The surface this nanobody covers is one face of a helix near the N-terminus of the target, together with a neighbouring loop near its C-terminus. The target is the UPF0102 protein ENK89_03420 from Desulfobulbaceae, and the sequence used may be just one domain of it. Every structure and binding effect described here is computed, and nothing has been measured.

Target: MESTTTIGRQGEDLAVDWLRAHGYTIVARNYRRRFGEVDVIAHQGEYLVFVEVKTRSSGRFGSPFDAVTLRKQQQLSRIAKDYLVRNKKMDTPCRFDVLSIILAEDRPPTVDIIVNAFEYID

Starting nanobody: QVQLVESGGGLVQAGGSLRLSCAASGSISSILFMGWYRQAPGKQRDFLAVIFRFGGTYYADSVKGRFTISRDNAKNTAYLQMNSLKVEDTAVYYCAATLVGEPNTYYWGQGTQVTVSS

Predicted structure:
């Protein structure tokens, strides 16, 4: 059981480092509310960005960019609204990014991103 | 092009230490990740350690606590401090790197031999 939790934590640490290297400023990690959670909240330019991090080991089946479910999109949208209201940032443009990480045993990690991966769901 | 040159390999007694260096040169903007890998004869290349641009690290379980990766971003150089070496650590050690802006391009060194004698 350790490997799944360890991979997720390693992926999140890598994601934060990657985001910083690519012009994001980290605001929060593991932001949790009673109705859901988001992996990373960051600024990039004028945007407040809500980032979903997906991590897997190489040699596993499945796509690193498996679609974010409608339920997760709704959860992230609700968290974004809650965050904007609570922090009085309703005029701040926001978006949702999905960061995909593959941890390989024979080469450096692969990181890809989908910027603005889905639209806010009212 | 980016070139990686490993140094610091050699012959060492079990229980001893070595420090490997990997210097990157060429047309580079910024090193994103640097990592160390090894390959023994007849075996697949194994991950050992990776260091992220801002200092985060990730180690293989087999070397955790014995090996330490570090980097000097001004010199575009990564280091692998190897302590408490064992005969099973004998291998060719390879450095690898990726660049900011080139996330799916991997640069590899030619390798340096580490031989641990009992």

Numbering runs sequentially along each chain rather than following an antibody scheme. Each step makes one or more substitutions in the incumbent, the best binder so far, and compares the variant with it.

The first step, p.Phe52Asn in CDR2, underperforms badly in silico. The binder's Phe52 lies against Leu14 and Asp17 of the target helix, whereas the variant has no reliable binding pose. A small polar amide probably cannot replace the ring's hydrophobic cover of that leucine.

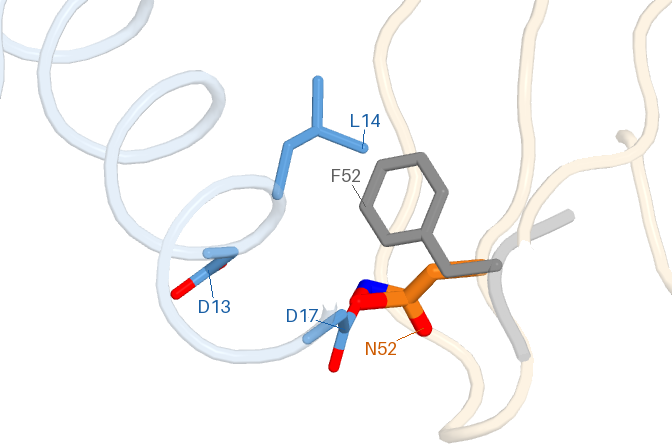
The p.Phe52Asn site near target Asp13, Leu14 and Asp17, with the old side chain gray, the new one orange and target residues blue. These views use one predicted model apiece and draw its polar contacts as dashes; some don't hold up in repeat predictions, and the text doesn't count them.

Combining p.Phe33Tyr, p.Phe54Gln and p.Pro103Tyr also underperforms by a wide margin. In the incumbent, Phe33 of CDR1 rests on target Pro109, Phe54 of CDR2 covers target Asp17, Arg20 and Ala21, and Pro103 of CDR3 grazes target Val111. The variant cannot be placed with confidence. Losing the ring at 54 may matter, but the three effects are inseparable.

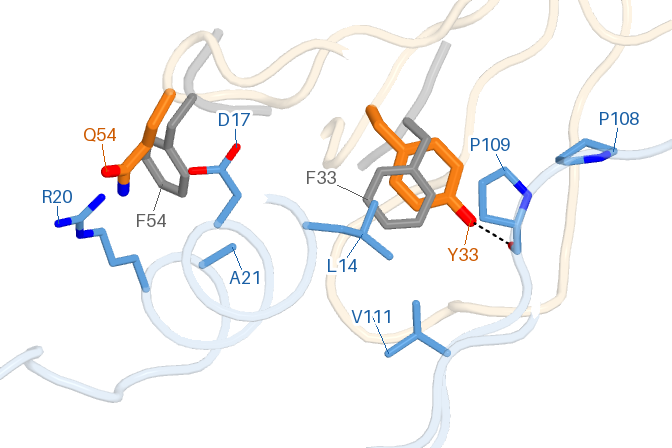
Substitutions p.Phe54Gln and p.Phe33Tyr, with target Asp17, Arg20, Ala21 and Pro109.

With p.Arg53Asp, the design underperforms severely. The binder's Arg53 hydrogen-bonds to target Asp17 through its backbone, which aspartate could also do, yet no dependable pose emerges. Charge is the likely cause, since a negative side chain replaces a positive one beside a target carboxylate.

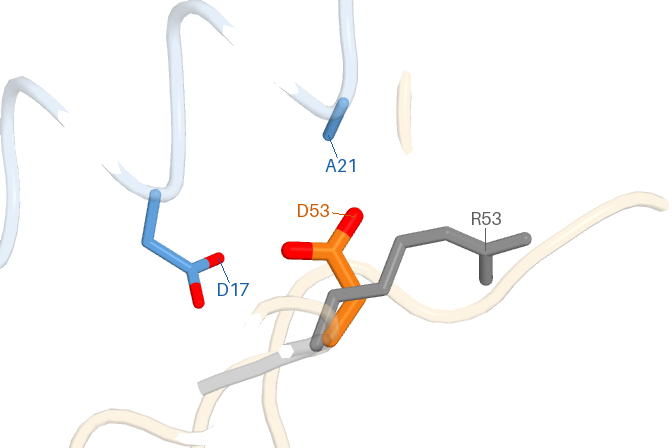
The p.Arg53Asp variant laid onto the earlier pose, beside target Asp17 and Ala21.

Next, p.Tyr58Leu in CDR2 performs on a par with the incumbent and is not kept. Both side chains lean on target Gln10, so in this pose an aliphatic group seems to serve as well as the ring.

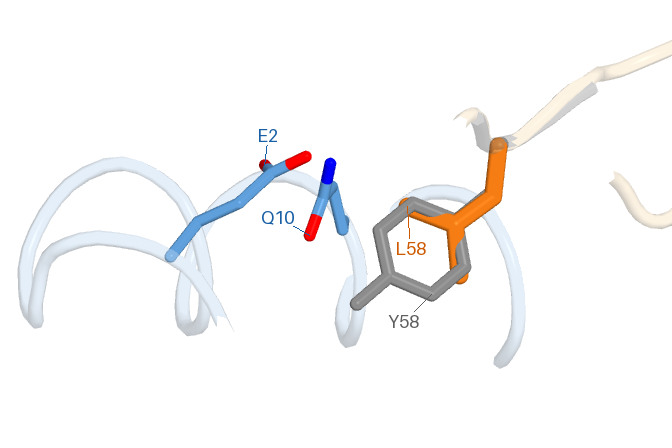
Substitution p.Tyr58Leu, with target Glu2 and Gln10.

The trio p.Phe54Val, p.Gly56Asp and p.Tyr106Thr underperforms heavily. It shrinks the binder's contact with the helix at 54, adds a negative charge at 56 near target Asp17, and removes a CDR3 ring that lies on target Arg107 and Pro108 and hydrogen-bonds to Thr110. Any of these could explain why the model finds no convincing complex.

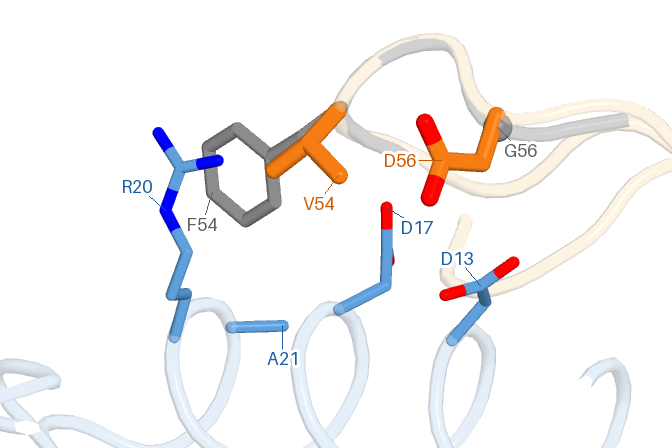
Substitutions p.Phe54Val and p.Gly56Asp laid onto the earlier pose, near target Asp13, Asp17, Arg20 and Ala21.

In CDR3, p.Val100His makes no appreciable difference. Histidine keeps valine's contact with target His22 and adds a hydrogen bond to the backbone of target Ala21. The bond may only repay the cost of taking a polar group out of water, and valine stays.

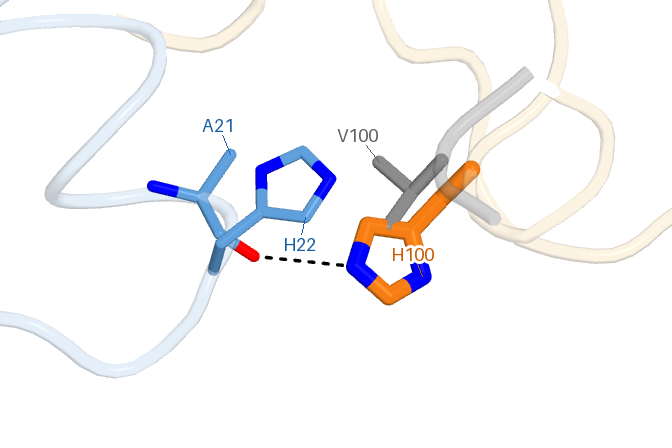
Substitution p.Val100His beside target Ala21 and His22.

The step p.Ala97Leu likewise ties with the incumbent and is set aside. Neither residue at this CDR3 position touches the target consistently, so the extra bulk apparently has nothing to engage.

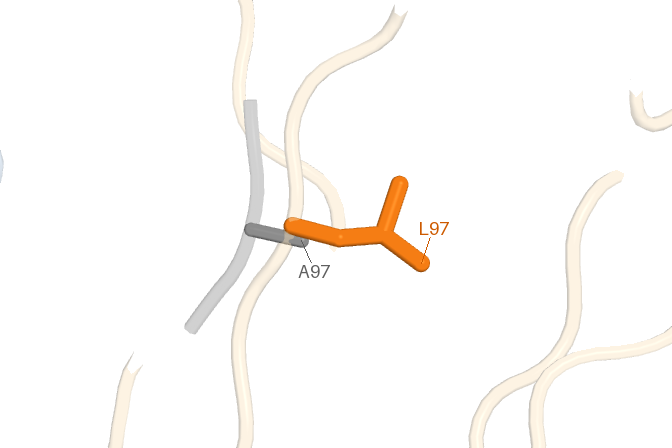
Substitution p.Ala97Leu, with no target residue close enough to draw.

Together, p.Phe54His, p.Ala97Glu and p.Tyr106Trp underperform sharply, leaving no trustworthy pose. Binder positions 54 and 106 remain aromatic, but the ring against the target helix becomes more polar and the one against the loop grows. Glutamate adds a charge at 97, where it might disturb the nanobody itself. No single substitution can be blamed.

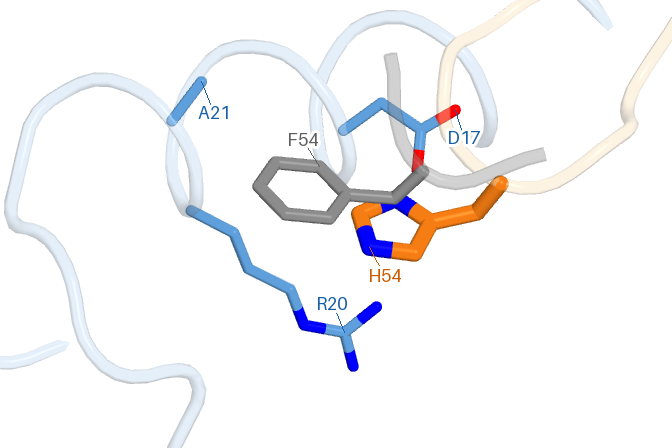
Substitution p.Phe54His, with target Asp17, Arg20 and Ala21.

The substitution p.Val100Gly underperforms, though less drastically. Glycine gives up the contact with target His22. Elsewhere, the binder's Asn104 loses its hydrogen bond to target Asp112, while its Tyr106 gains one to the backbone of target Pro108. Since histidine was tolerated, position 100 seems to need a side chain that reaches the helix, and glycine may also loosen CDR3.

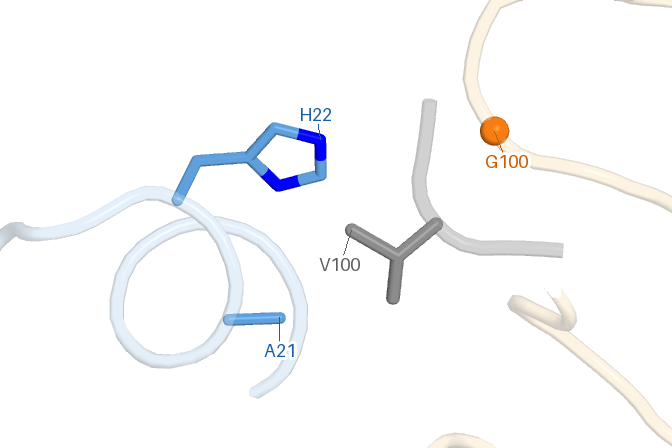
Substitution p.Val100Gly near target Ala21 and His22.

A variant carrying p.Val50Tyr, p.Ala96Met and p.Tyr106Gln underperforms by a long way, and its placement is uncertain. The incumbent's Val50 meets target Pro109 and its Ala96 just brushes target Pro108. Enlarging both may crowd the target loop, while glutamine at 106 removes a ring that rests on it.

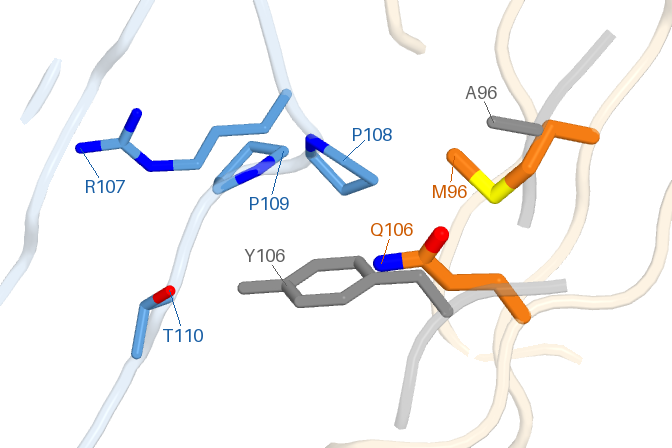
Substitutions p.Tyr106Gln and p.Ala96Met, with target Arg107, Pro108, Pro109 and Thr110.

The combination p.Ser30Arg, p.Arg53Lys and p.Val100Ile outperforms the incumbent in silico and replaces it. Lys53 keeps the positive charge and the backbone bond to target Asp17, and now touches target Ala21. The longer Ile100 reaches Ala21 as well as His22. Position 30, in CDR1, makes no lasting contact before or after.

The pose also shifts. The binder's framework Phe47 settles against target Asp106, Arg107 and Pro108, while its Tyr37 leaves the latter two and its Phe33 leaves Pro109. Closer packing around Ala21 is a plausible benefit, but the credit belongs to the three substitutions jointly.

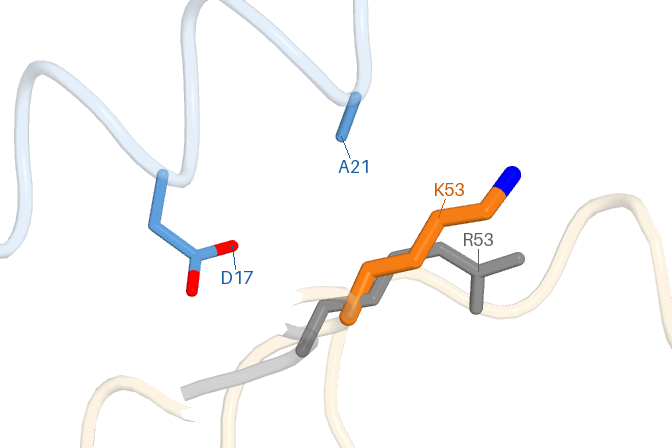
Substitution p.Arg53Lys beside target Asp17 and Ala21.

Against this new incumbent, p.Tyr58Asn underperforms greatly. In the shifted pose, the binder's Tyr58 spans target Gln10, Leu14, Leu103, Ala104 and Pro109 and hydrogen-bonds to the Ala104 backbone. Asparagine, which yields no credible pose, is probably too short and polar to bridge helix and loop. The earlier tolerance of leucine was seen when this position touched only Gln10.

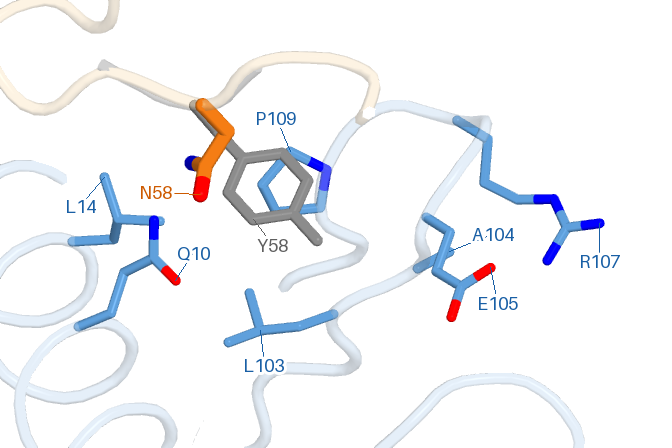
The p.Tyr58Asn variant laid onto the earlier pose, with target Gln10, Leu14, Leu103, Ala104 and Pro109.

The step p.Phe52Asp brings another large underperformance. The incumbent's ring touches target Leu14, Asp17 and Pro109, but the variant adopts a different pose in which aspartate meets only Leu14. As with asparagine, lost hydrophobic surface is the likely problem, perhaps compounded by repulsion from Asp17.

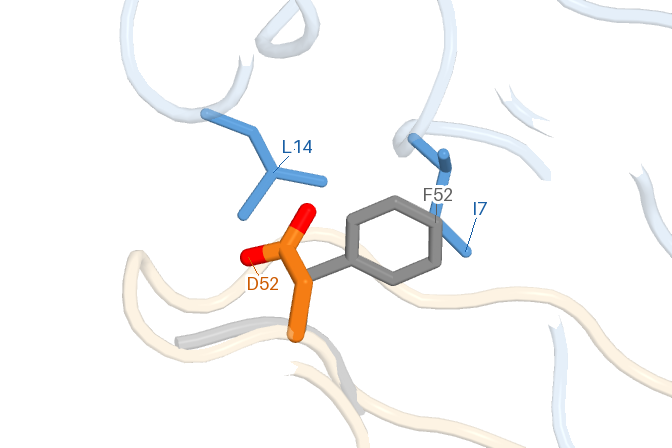
Substitution p.Phe52Asp, with the old binder laid onto the new pose near target Ile7 and Leu14.

Made together, p.Leu32Trp, p.Lys53Ile and p.Gly101His underperform substantially. In CDR1, Leu32 sits on target Trp18 and His22. Tryptophan keeps Trp18, loses His22, reaches Leu14 and Val111, and hydrogen-bonds to Asp17. Ile53 loses the backbone bond to target Asp17 and the contact with Ala21, and His101, like glycine, stays clear of the target.

The binder shifts, pulling its Phe47 off the target loop as its Phe33 and Tyr37 move onto it. The new contacts evidently fail to make up for those displaced, though the responsible substitution is unknown.

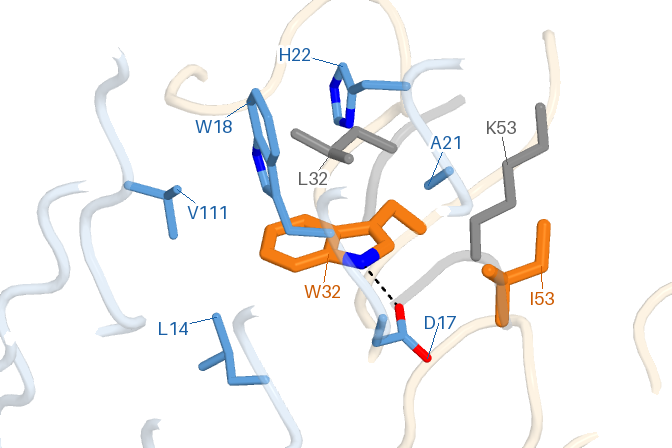
Substitutions p.Leu32Trp and p.Lys53Ile, with target Leu14, Asp17, Trp18, Ala21, His22 and Val111.

In CDR2, p.Gly56Ser outperforms the incumbent and is carried forward. Glycine offers only a backbone hydrogen bond to target Asp17. Serine keeps it, adds side-chain bonds to Asp17 and the backbone of target Asp13, and nestles against Leu14 and Asp17. A small, uncharged hydroxyl appears well matched to these acceptors, and this lone substitution accounts for the predicted gain.

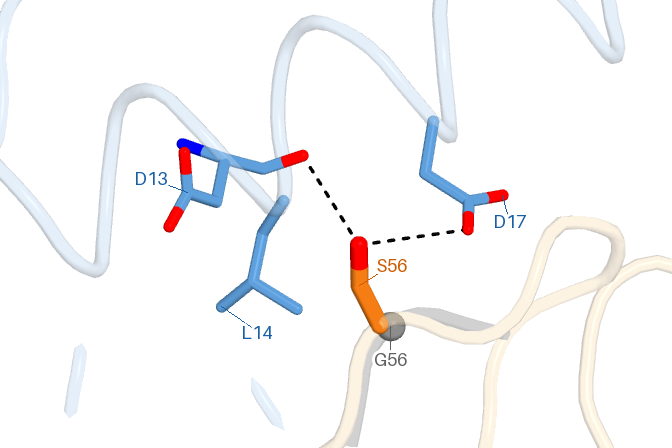
Substitution p.Gly56Ser, with target Asp13, Leu14 and Asp17.

The set p.Phe52Leu, p.Phe54Trp and p.Ser56Gly underperforms dramatically, with no well-defined complex. It removes serine's hydrogen bonds to the target helix and reshapes both CDR2 phenylalanines that lie against it. Earlier incumbents held a pose with glycine at 56, so the ring replacements probably contribute.

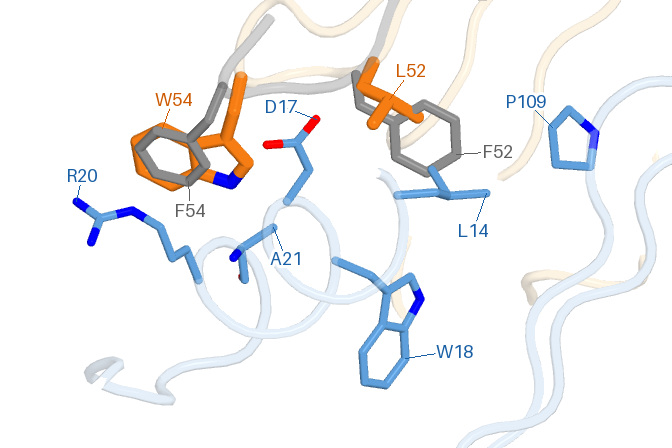
Substitutions p.Phe54Trp and p.Phe52Leu, with target Leu14, Asp17, Arg20, Ala21 and Pro109.

With p.Tyr58Arg, the variant again underperforms by a large margin. Arginine hydrogen-bonds to target Gln10 and touches Leu103, but loses tyrosine's contacts with Ala104 and Pro109, including the bond to the Ala104 backbone. The binder's Asp61 also lets go of target Glu105, although its Phe33, Tyr37 and Tyr106 gain contact with Pro108. A flexible, charged chain seems a poor substitute for a ring in this largely nonpolar spot.

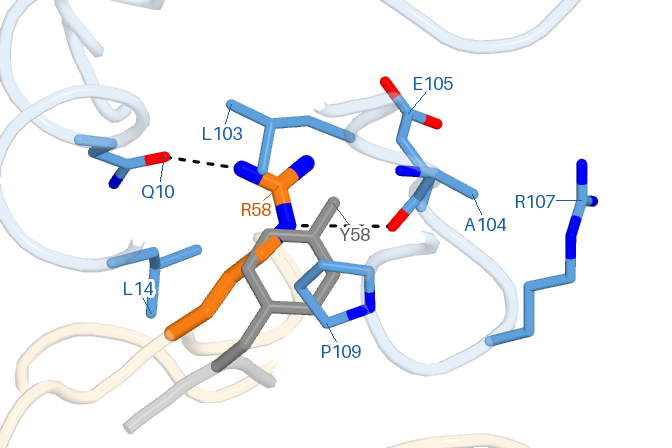
Substitution p.Tyr58Arg, with target Gln10, Leu103, Ala104, Glu105 and Pro109.

The best design overall carries p.Ser30Arg, p.Arg53Lys, p.Gly56Ser and p.Val100Ile. It far outperforms the starting nanobody in silico, and its interface is modelled with confidence.

Final nanobody: QVQLVESGGGLVQAGGSLRLSCAASGSISRILFMGWYRQAPGKQRDFLAVIFKFGSTYYADSVKGRFTISRDNAKNTAYLQMNSLKVEDTAVYYCAATLIGEPNTYYWGQGTQVTVSS

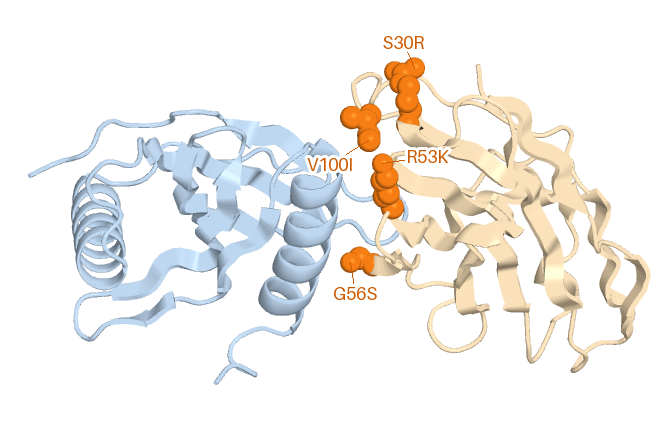
The whole final complex, with the target pale blue, the binder pale orange and side chains that differ from the start as orange spheres.

For this target, the predictions favor a binder whose CDR2 surrounds the helix at Asp17, with backbone hydrogen bonds from binder positions 53 to 56. They favor phenylalanine at 52 over target Leu14 and Pro109, a positive residue at 53, serine at 56, and tyrosine at 58 to link helix and loop. Phenylalanine at 54 is worth keeping, although it was only ever replaced alongside other residues.

Around that core, the preferred model has Leu32 and Ile100 covering the target helix near Trp18, Ala21 and His22, with framework Phe47 and Asp61 holding the loop from Glu105 to Pro108. The predictions argue against acidic residues near target Asp17, small polar residues at binder position 52, asparagine or arginine at 58, and glycine at 100.